A tyrosine on a strand of the 30S ribosome-binding factor RbfA, from a Chloroflexota bacterium, offers a binder an aromatic ring to lean on. Nearby lie a leucine, a loop with accessible backbone and a helix ending in acidic residues.

Target sequence: MMARRIQRVEKNLQRIIGQIIDEELNPPGLVSVMDVTCDSGLTQARVAVSVYTKTDDVNPAVDYLAAHVGFIRHELSIRAKMRRTPKIRFILDTSLEDGQSMIDYIADLTDSR

Starting minibinder, 65 residues: DPELEEIKREMREVIEELEAVGSPEAEVVRQKLEKVEIYEELAEENPLAREALIRQGRTVIRRAQ

Here is the predicted structure of the unmutated complex.
């Protein structure tokens, strides 16, 4: 029961956060929201993003998202019509095709609202 | 890429309509069109990049209508 509800919330957040970025923000490069993972209490949302750039440097896009977390969370509260919105943390999705799991080292870019 | 060409054409039409009424939203659409133009070559090599460009373009077109 709880897992199905959380999965529906996660998919909804993925869609809405992606729409906010597409509609309201212009990060350097191409940013896609790949996955959202929430805790069971829906107090934190970990947002995995992929970044495609013409350079090898994805840090400007990640820095941009971290700088706009407050804006994104505010828009999320409006669009998702949730009484309490989770804290948002952006992590870089470096999927198995990229060969490394560096996701956990990016947590300092997104935490503390 | 015929889908990206269609999206660019639609974005140009939206920009013209917005400029005709003096809307500042034309500049927002123009910035997204520039991104498509910069990254369309990457889309030929990367299906996920292609999907991202298509998604972003359609979102901005829909928002402007």
């Amino acid at each position: 029961m709880m897992a199905r509800r959380i999965q529906r919330v996660e998919k909804n957040l993925q869609r809405i956060i992606g729409q906010i970025i597409d509609e309201e923000l212009n990060p350097p490069g191409l940013v896609s929201v790949m996955d959202v993972t929430c805790d069971s209490g829906l107090t934190q949302a970990r947002v995995a993003v992929s970044v495609y750039t013409k350079t090898d440097d994805v840090n400007p896009a990640v820095d941009y998202l971290a700088a706009h977390v407050g804006f994104i969370r505010h828009e999320l509260s409006i669009r998702a019509k949730m009484r309490r919105t989770p804290k948002i943390r952006f992590i870089l999705d470096t999927s198995l095709e990229d060969g490394q799991s560096m996701i956990d080292y990016i947590a300092d870019l997104t935490d503390s609202r | 890429d015929p889908e990206l060409e269609e999206i660019k054409r639609e974005m140009r039409e939206v920009i013209e309509e917005l400029e005709a009424v003096g809307s500042p939203e034309a500049e927002v659409v123009r910035q997204k069109l520039e991104k498509v133009e910069i990254y369309e070559e990457l889309a030929e090599e990367n299906p996920l990049a292609r999907e991202a460009l298509i998604r972003q373009g359609r979102t901005v077109i829909r928002r402007a209508q």

All structures and changes in binding described here come from calculation, not experiment.

Initially, the binder's second helix presents Lys32, Lys35 and Tyr39 to the region around the target's Leu25 to Gly29 loop. Its third helix runs from the target's Tyr52 past Leu30 to the acidic Asp22, Glu23 and Glu24. Each candidate edits the running best, at first the starting design.

## Candidate 1

Q: What do L48M, A49F and A52G do in the third helix?

A: Predicted affinity decreases sharply. Met48 leaves the target's Tyr52 for Met34 and Leu96, while Phe49 spreads across more nonpolar surface. Binder Ile38 and Arg55 lose hydrogen bonds, suggesting that the added packing disturbs polar contacts elsewhere.

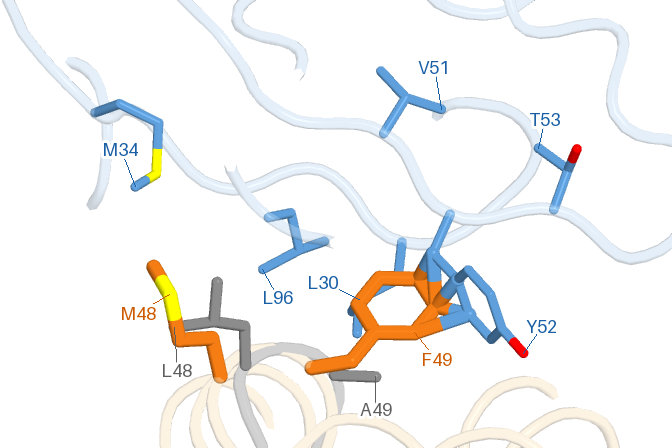
A49F and L48M (old side chains gray, new orange) are shown with target Leu30, Met34, Tyr52 and Leu96 (blue). Here and below, any dashes link polar atoms that lie close in one sampled model; some don't hold up in repeat predictions, and the text doesn't count them.

## Candidate 2

Q: How does the design fare with N46R in a loop and A52R in the third helix?

A: It is a much poorer predicted binder. Arg46 keeps the contact with target Tyr52. Arg52 hydrogen-bonds to target Ser32 but may displace binder Arg55, which loses its bonds to the target's Asp22, Val31 and Ser32.

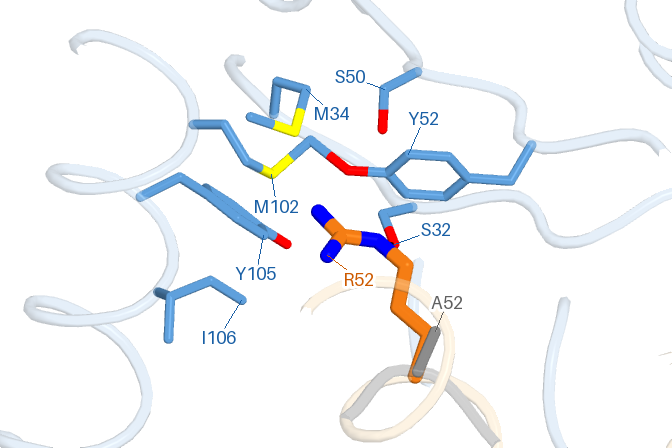
A52R is shown near target Ser32 and Tyr52, with the old binder overlaid on the new pose.

## Candidate 3

Q: What follows from L48M, A52N, R55N and V60S?

A: These edits are expected to reduce affinity. Asn52 takes over Arg55's hydrogen bonds to target Val31 and Ser32, but the short, neutral Asn55 cannot replace its salt bridge to target Asp22. Binder positions 48 and 49 also lose their packing against target Tyr52.

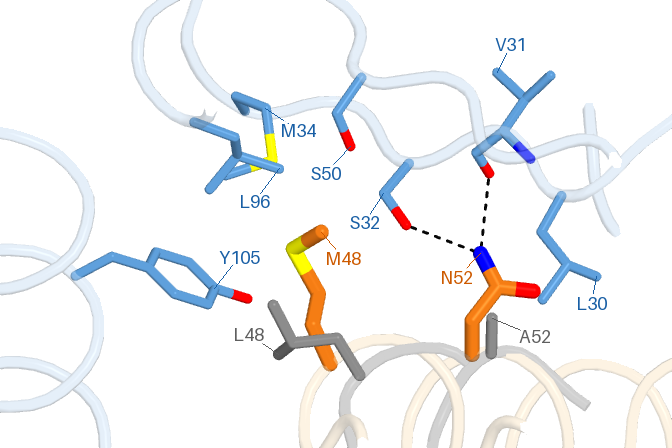
L48M and A52N appear with target Val31, Ser32 and Met34.

## Candidate 4

Q: Suppose K32F and Q56L make two polar positions hydrophobic. What happens?

A: Predicted affinity decreases greatly. Lys32 had hydrogen-bonded to the backbone of target Asp22 and Leu25, which a phenyl ring cannot do, and Gln56 had rested against that aspartate. The variant cannot be placed reliably, so its contacts are unknown.

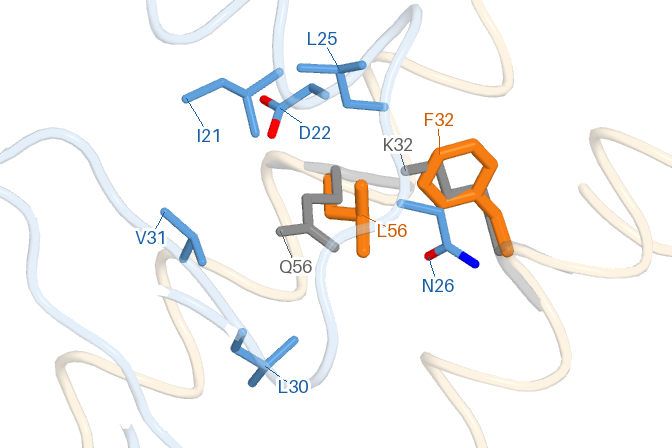
K32F and Q56L are overlaid on the earlier pose beside target Asp22 and Leu25.

## Candidate 5

Q: What is the effect of K35E, A49V and L53G?

A: The result is a far poorer predicted binder, with no dependable binding geometry. Lys35 had bonded to target Asn26 and the backbone of Pro27 and Gly29, whose carbonyls probably disfavor glutamate. Gly53 also lacks the side chain that covered target Leu30.

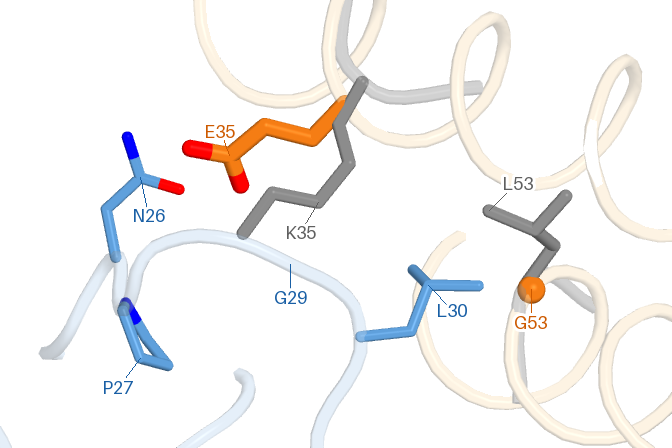
K35E and L53G are superimposed on the earlier pose near target Asn26, Pro27, Gly29 and Leu30.

## Candidate 6

Q: How do K32D, Y39L, Q56Y and T59M perform together?

A: They are expected to reduce affinity severely, and the binder's placement becomes uncertain. Plausibly, Asp32 is repelled by target Asp22, while Leu39 cannot match the tyrosine's broad contact with target Gly29, Leu30, Thr53 and Lys54.

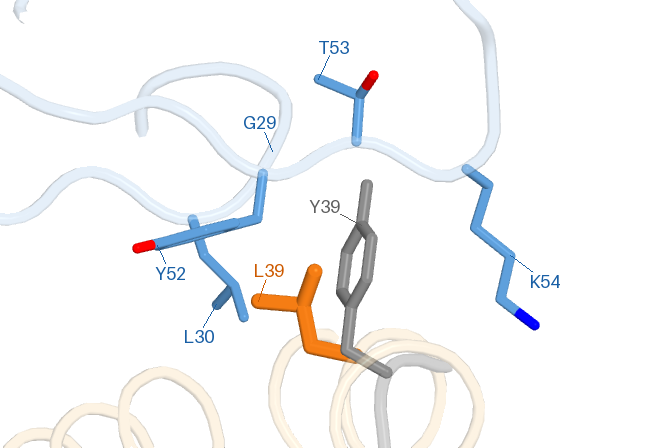
Y39L is laid onto the earlier pose among target Gly29, Leu30, Thr53 and Lys54.

## Candidate 7

Q: What comes of L42S, L48F and A49L?

A: Predicted affinity increases, and this becomes the running best. Phe48 shifts from the target's Tyr52 to Leu96 and Met102, Leu49 spans target Leu30 and Tyr52, and Ser42 meets that tyrosine too. Wider hydrophobic coverage is a likely reason, though no edit is tested alone.

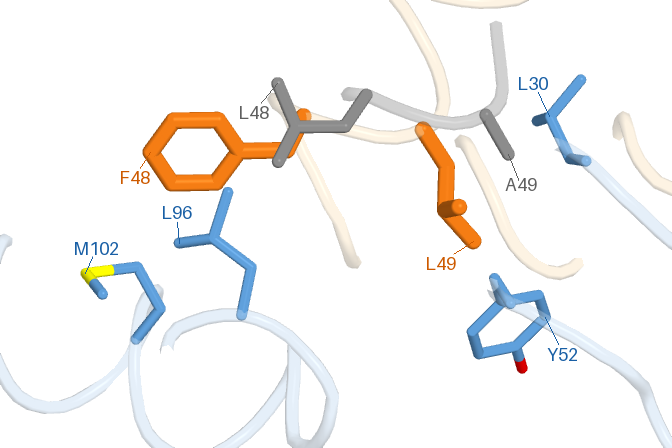
L48F and A49L are shown with target Leu30, Tyr52, Leu96 and Met102.

## Candidate 8

Q: Where do K35Y, E45D and R63K lead?

A: To a much poorer predicted binder, without a trustworthy pose. Position 45 had no steady contact, and Lys63 keeps the charge that paired with target Glu23 and Glu24. Suspicion therefore falls on losing Lys35's hydrogen bonds to the target loop.

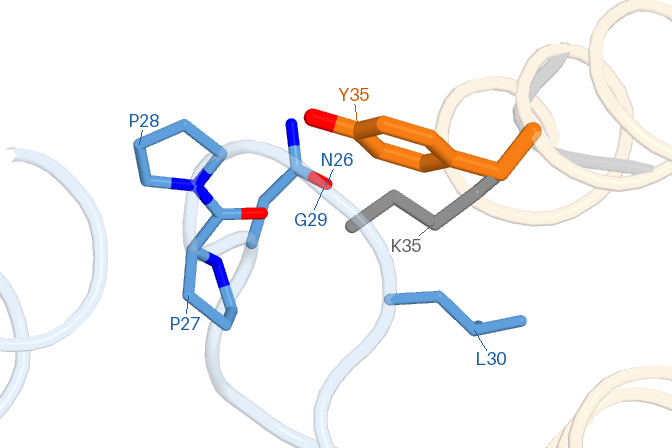
K35Y is overlaid on the earlier pose beside target Asn26 through Leu30.

## Candidate 9

Q: What happens with S42L and T59R?

A: The pair is expected to enhance affinity and is carried forward. Thr59 merely lay against the target's acidic helix, whereas Arg59 forms a salt bridge with its Asp22, touches Gln19 and bonds to the Gly18 backbone. This charge pairing probably helps, although the restored Leu42 also changes partners, from target Tyr52 to Lys54.

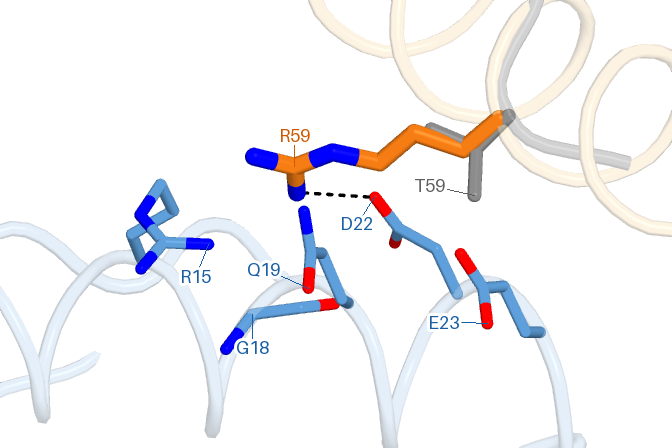
T59R appears with target Gly18, Gln19, Asp22 and Glu23.

## Candidate 10

Q: How does the running best respond to K32N, I38D, F48W and L49I?

A: Its predicted affinity decreases steeply. Asn32, apparently too short, loses the lysine's bonds to the target backbone, and Ile49 lets go of target Leu30. Trp48 still touches target Leu96, and the Asp38 backbone bonds to target Lys54.

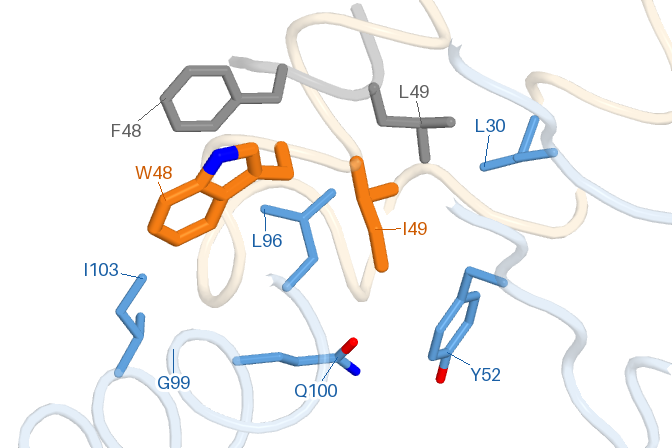
F48W and L49I are drawn with target Leu30, Tyr52 and Leu96.

## Candidate 11

Q: What do N46M, L49M, L53F and R59Y produce?

A: A far poorer predicted binder, whose position on the target is unresolved. Tyr59 lacks the charge that paired with target Asp22, and replacing binder Leu49 and Leu53 may upset the fit around target Leu30.

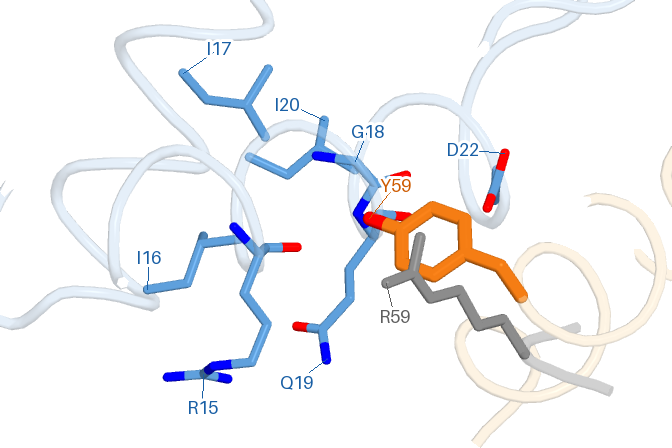
R59Y is superimposed on the earlier pose near target Gly18, Gln19 and Asp22.

## Candidate 12

Q: What is the outcome of K32R, Y39F, L49D and Q56L?

A: Predicted affinity decreases markedly, and no reliable complex emerges. Asp49 puts a charge where leucine had covered target Leu30 and Tyr52. Burying it would probably be costly, but the other edits may contribute.

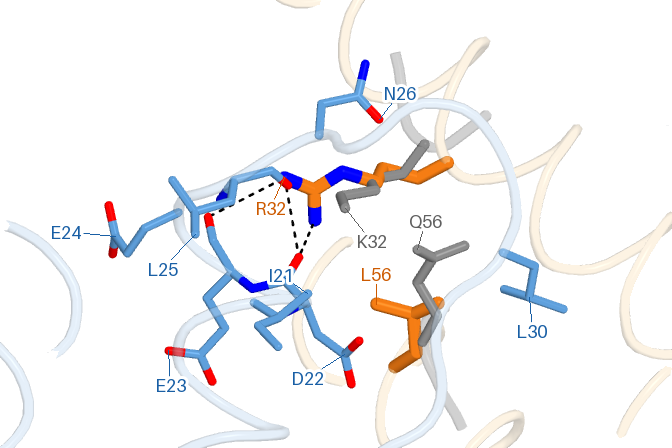
K32R and Q56L are shown near target Asp22, Leu25 and Asn26.

## Candidate 13

Q: What if K32R and Y39F come with L49K and R63N instead?

A: This set is expected to reduce affinity. The binder adopts a different pose, with Lys49 reaching target Asp22. Asn63 loses the salt bridges to target Glu23 and Glu24, Phe39 retains only target Leu30, and Arg32 preserves just part of the lysine's backbone bonding.

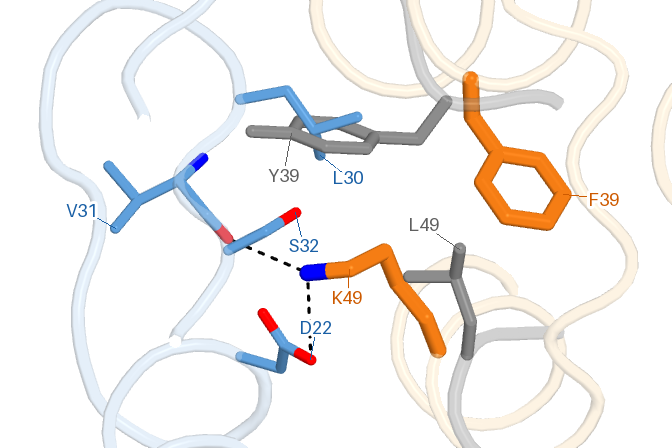
L49K and Y39F appear with target Asp22, Leu30 and Val31, the old binder overlaid on the new pose.

## Candidate 14

Q: How do V28R, L49A, I54V and G57A fare?

A: They give a better predicted binder, the new running best. Val28, in the second helix, only grazed target Glu23, but Arg28 bonds to its backbone and forms a salt bridge with target Glu24, a plausible source of the gain. Ala49 keeps target Tyr52 while releasing Leu30. Val54 and Ala57 make no steady target contact, leaving their role unexplained.

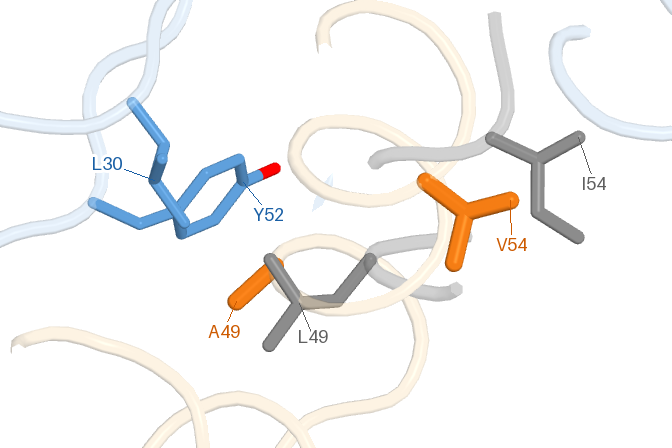
L49A and I54V are shown with target Leu30 and Tyr52.

## Candidate 15

Q: What changes with L53A, R59M and R63K?

A: Predicted affinity decreases. Ala53 still touches target Leu30, and Lys63 still pairs with target Glu24. Met59 lies along the target helix but forfeits the salt bridge to its Asp22, suggesting that packing cannot replace charge here.

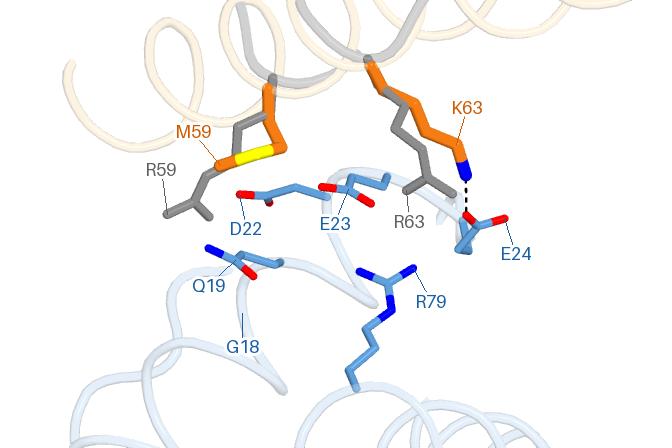
R59M and R63K are drawn with target Gln19, Asp22, Glu23 and Glu24.

## Candidate 16

Q: What results from A49K, A52N and R63F?

A: These edits are expected to reduce affinity greatly, and the modelled pose is unreliable. Phe63 cannot keep the arginine's salt bridge to target Glu24, and Lys49 may fit poorly where alanine sat against target Tyr52.

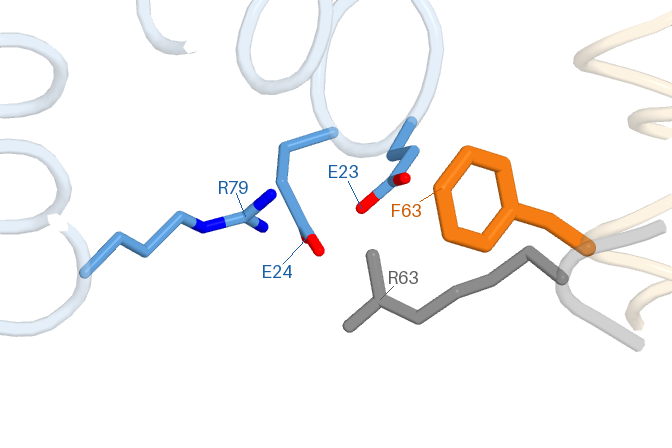
R63F appears near target Glu23, Glu24 and Arg79.

## Candidate 17

Q: How does a design with Q31E, Y39N and E51D compare?

A: It is a poorer predicted binder. The smaller Asn39 keeps target Leu30 but loses Gly29, Thr53 and Lys54, while Glu31 still only brushes target Asn26. A new salt bridge from Asp51 to target Arg113 apparently fails to compensate.

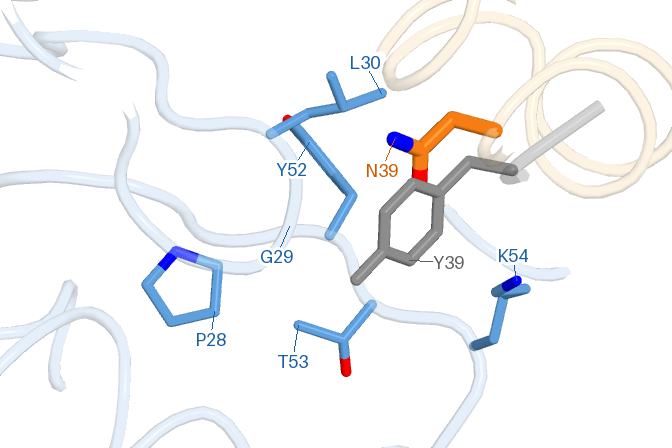
Y39N is shown among target Gly29, Leu30, Thr53 and Lys54.

## Candidate 18

Q: What do Y39T, E51F and R55L bring?

A: A large decrease in predicted affinity, with no credible placement. Thr39 probably cannot fill the tyrosine's space, and Leu55 cannot reproduce the arginine's salt bridge to target Asp22 or its hydrogen bonds to target Val31 and Ser32.

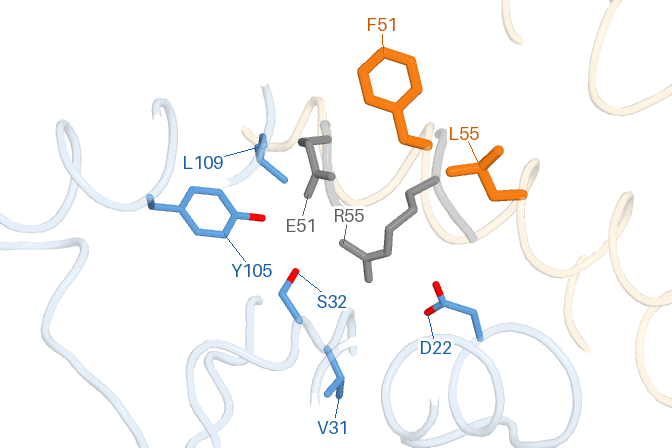
R55L and E51F are laid onto the earlier pose near target Asp22, Val31, Ser32 and Tyr105.

## Candidate 19

Q: What is the effect of K35H, Y39M and R55K?

A: The design is a much poorer predicted binder. His35 keeps only the hydrogen bond to target Pro27, and Met39 touches only target Gly29. Lys55 abandons the arginine's polar partners for target Leu109, hinting that positive charge alone is insufficient there.

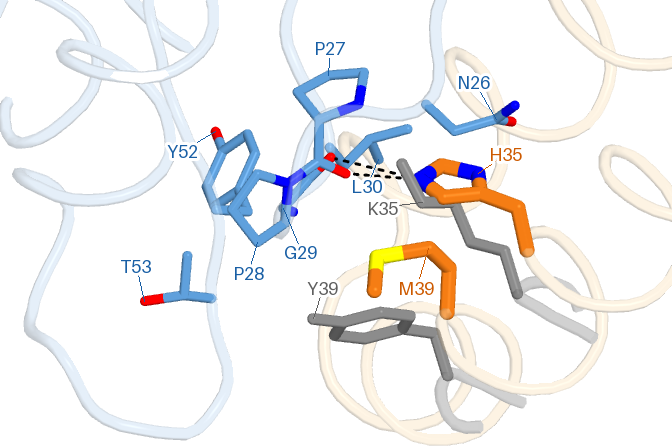
Y39M and K35H appear with target Asn26, Pro27, Gly29 and Leu30.

## The resulting design

Candidate 14 is the overall best and a far better predicted binder than the start. Its net edits are V28R, L48F, I54V, G57A and T59R, since positions 42 and 49 return to their original residues.

Final sequence: DPELEEIKREMREVIEELEAVGSPEAERVRQKLEKVEIYEELAEENPFAREALVRQARRVIRRAQ

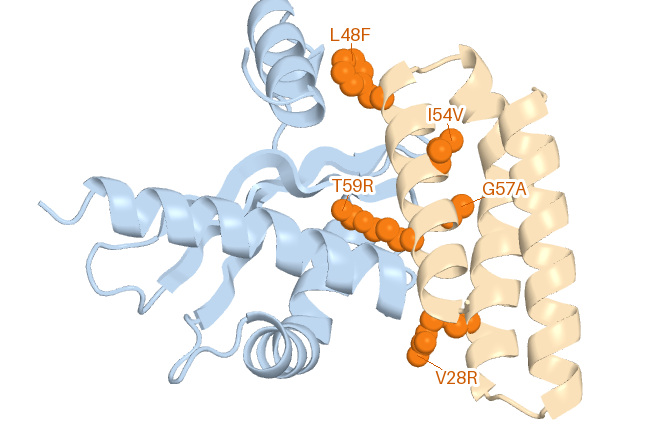
The final complex shows the target in pale blue and the binder in pale orange, with side chains that differ from the start as orange spheres.

## What this target wants

Because the edits come in groups, preferences at single positions are inferences. The predictions favor long, positive side chains around the target's acidic helix: binder Arg28 and Arg63 pair with target Glu24, and binder Arg55 and Arg59 with target Asp22. Arginine seems especially apt at position 55, where its branched tip also bonds to the target's strand.

Along the target loop, the predictions favor Lys32 and Lys35 as hydrogen-bond donors to the backbone, and Tyr39 to span target Gly29, Leu30, Thr53 and Lys54. Every candidate replacing one of these three binder residues has lower predicted affinity.

The remaining surface suits nonpolar side chains: binder Phe48 against target Tyr52, Leu96, Met102 and Tyr105, binder Leu53 against target Leu30, and alanine or leucine at binder position 49. The predictions discourage charge at 49, replacing binder Ala52 or Gln56, and trading established salt bridges or backbone hydrogen bonds for hydrophobic bulk.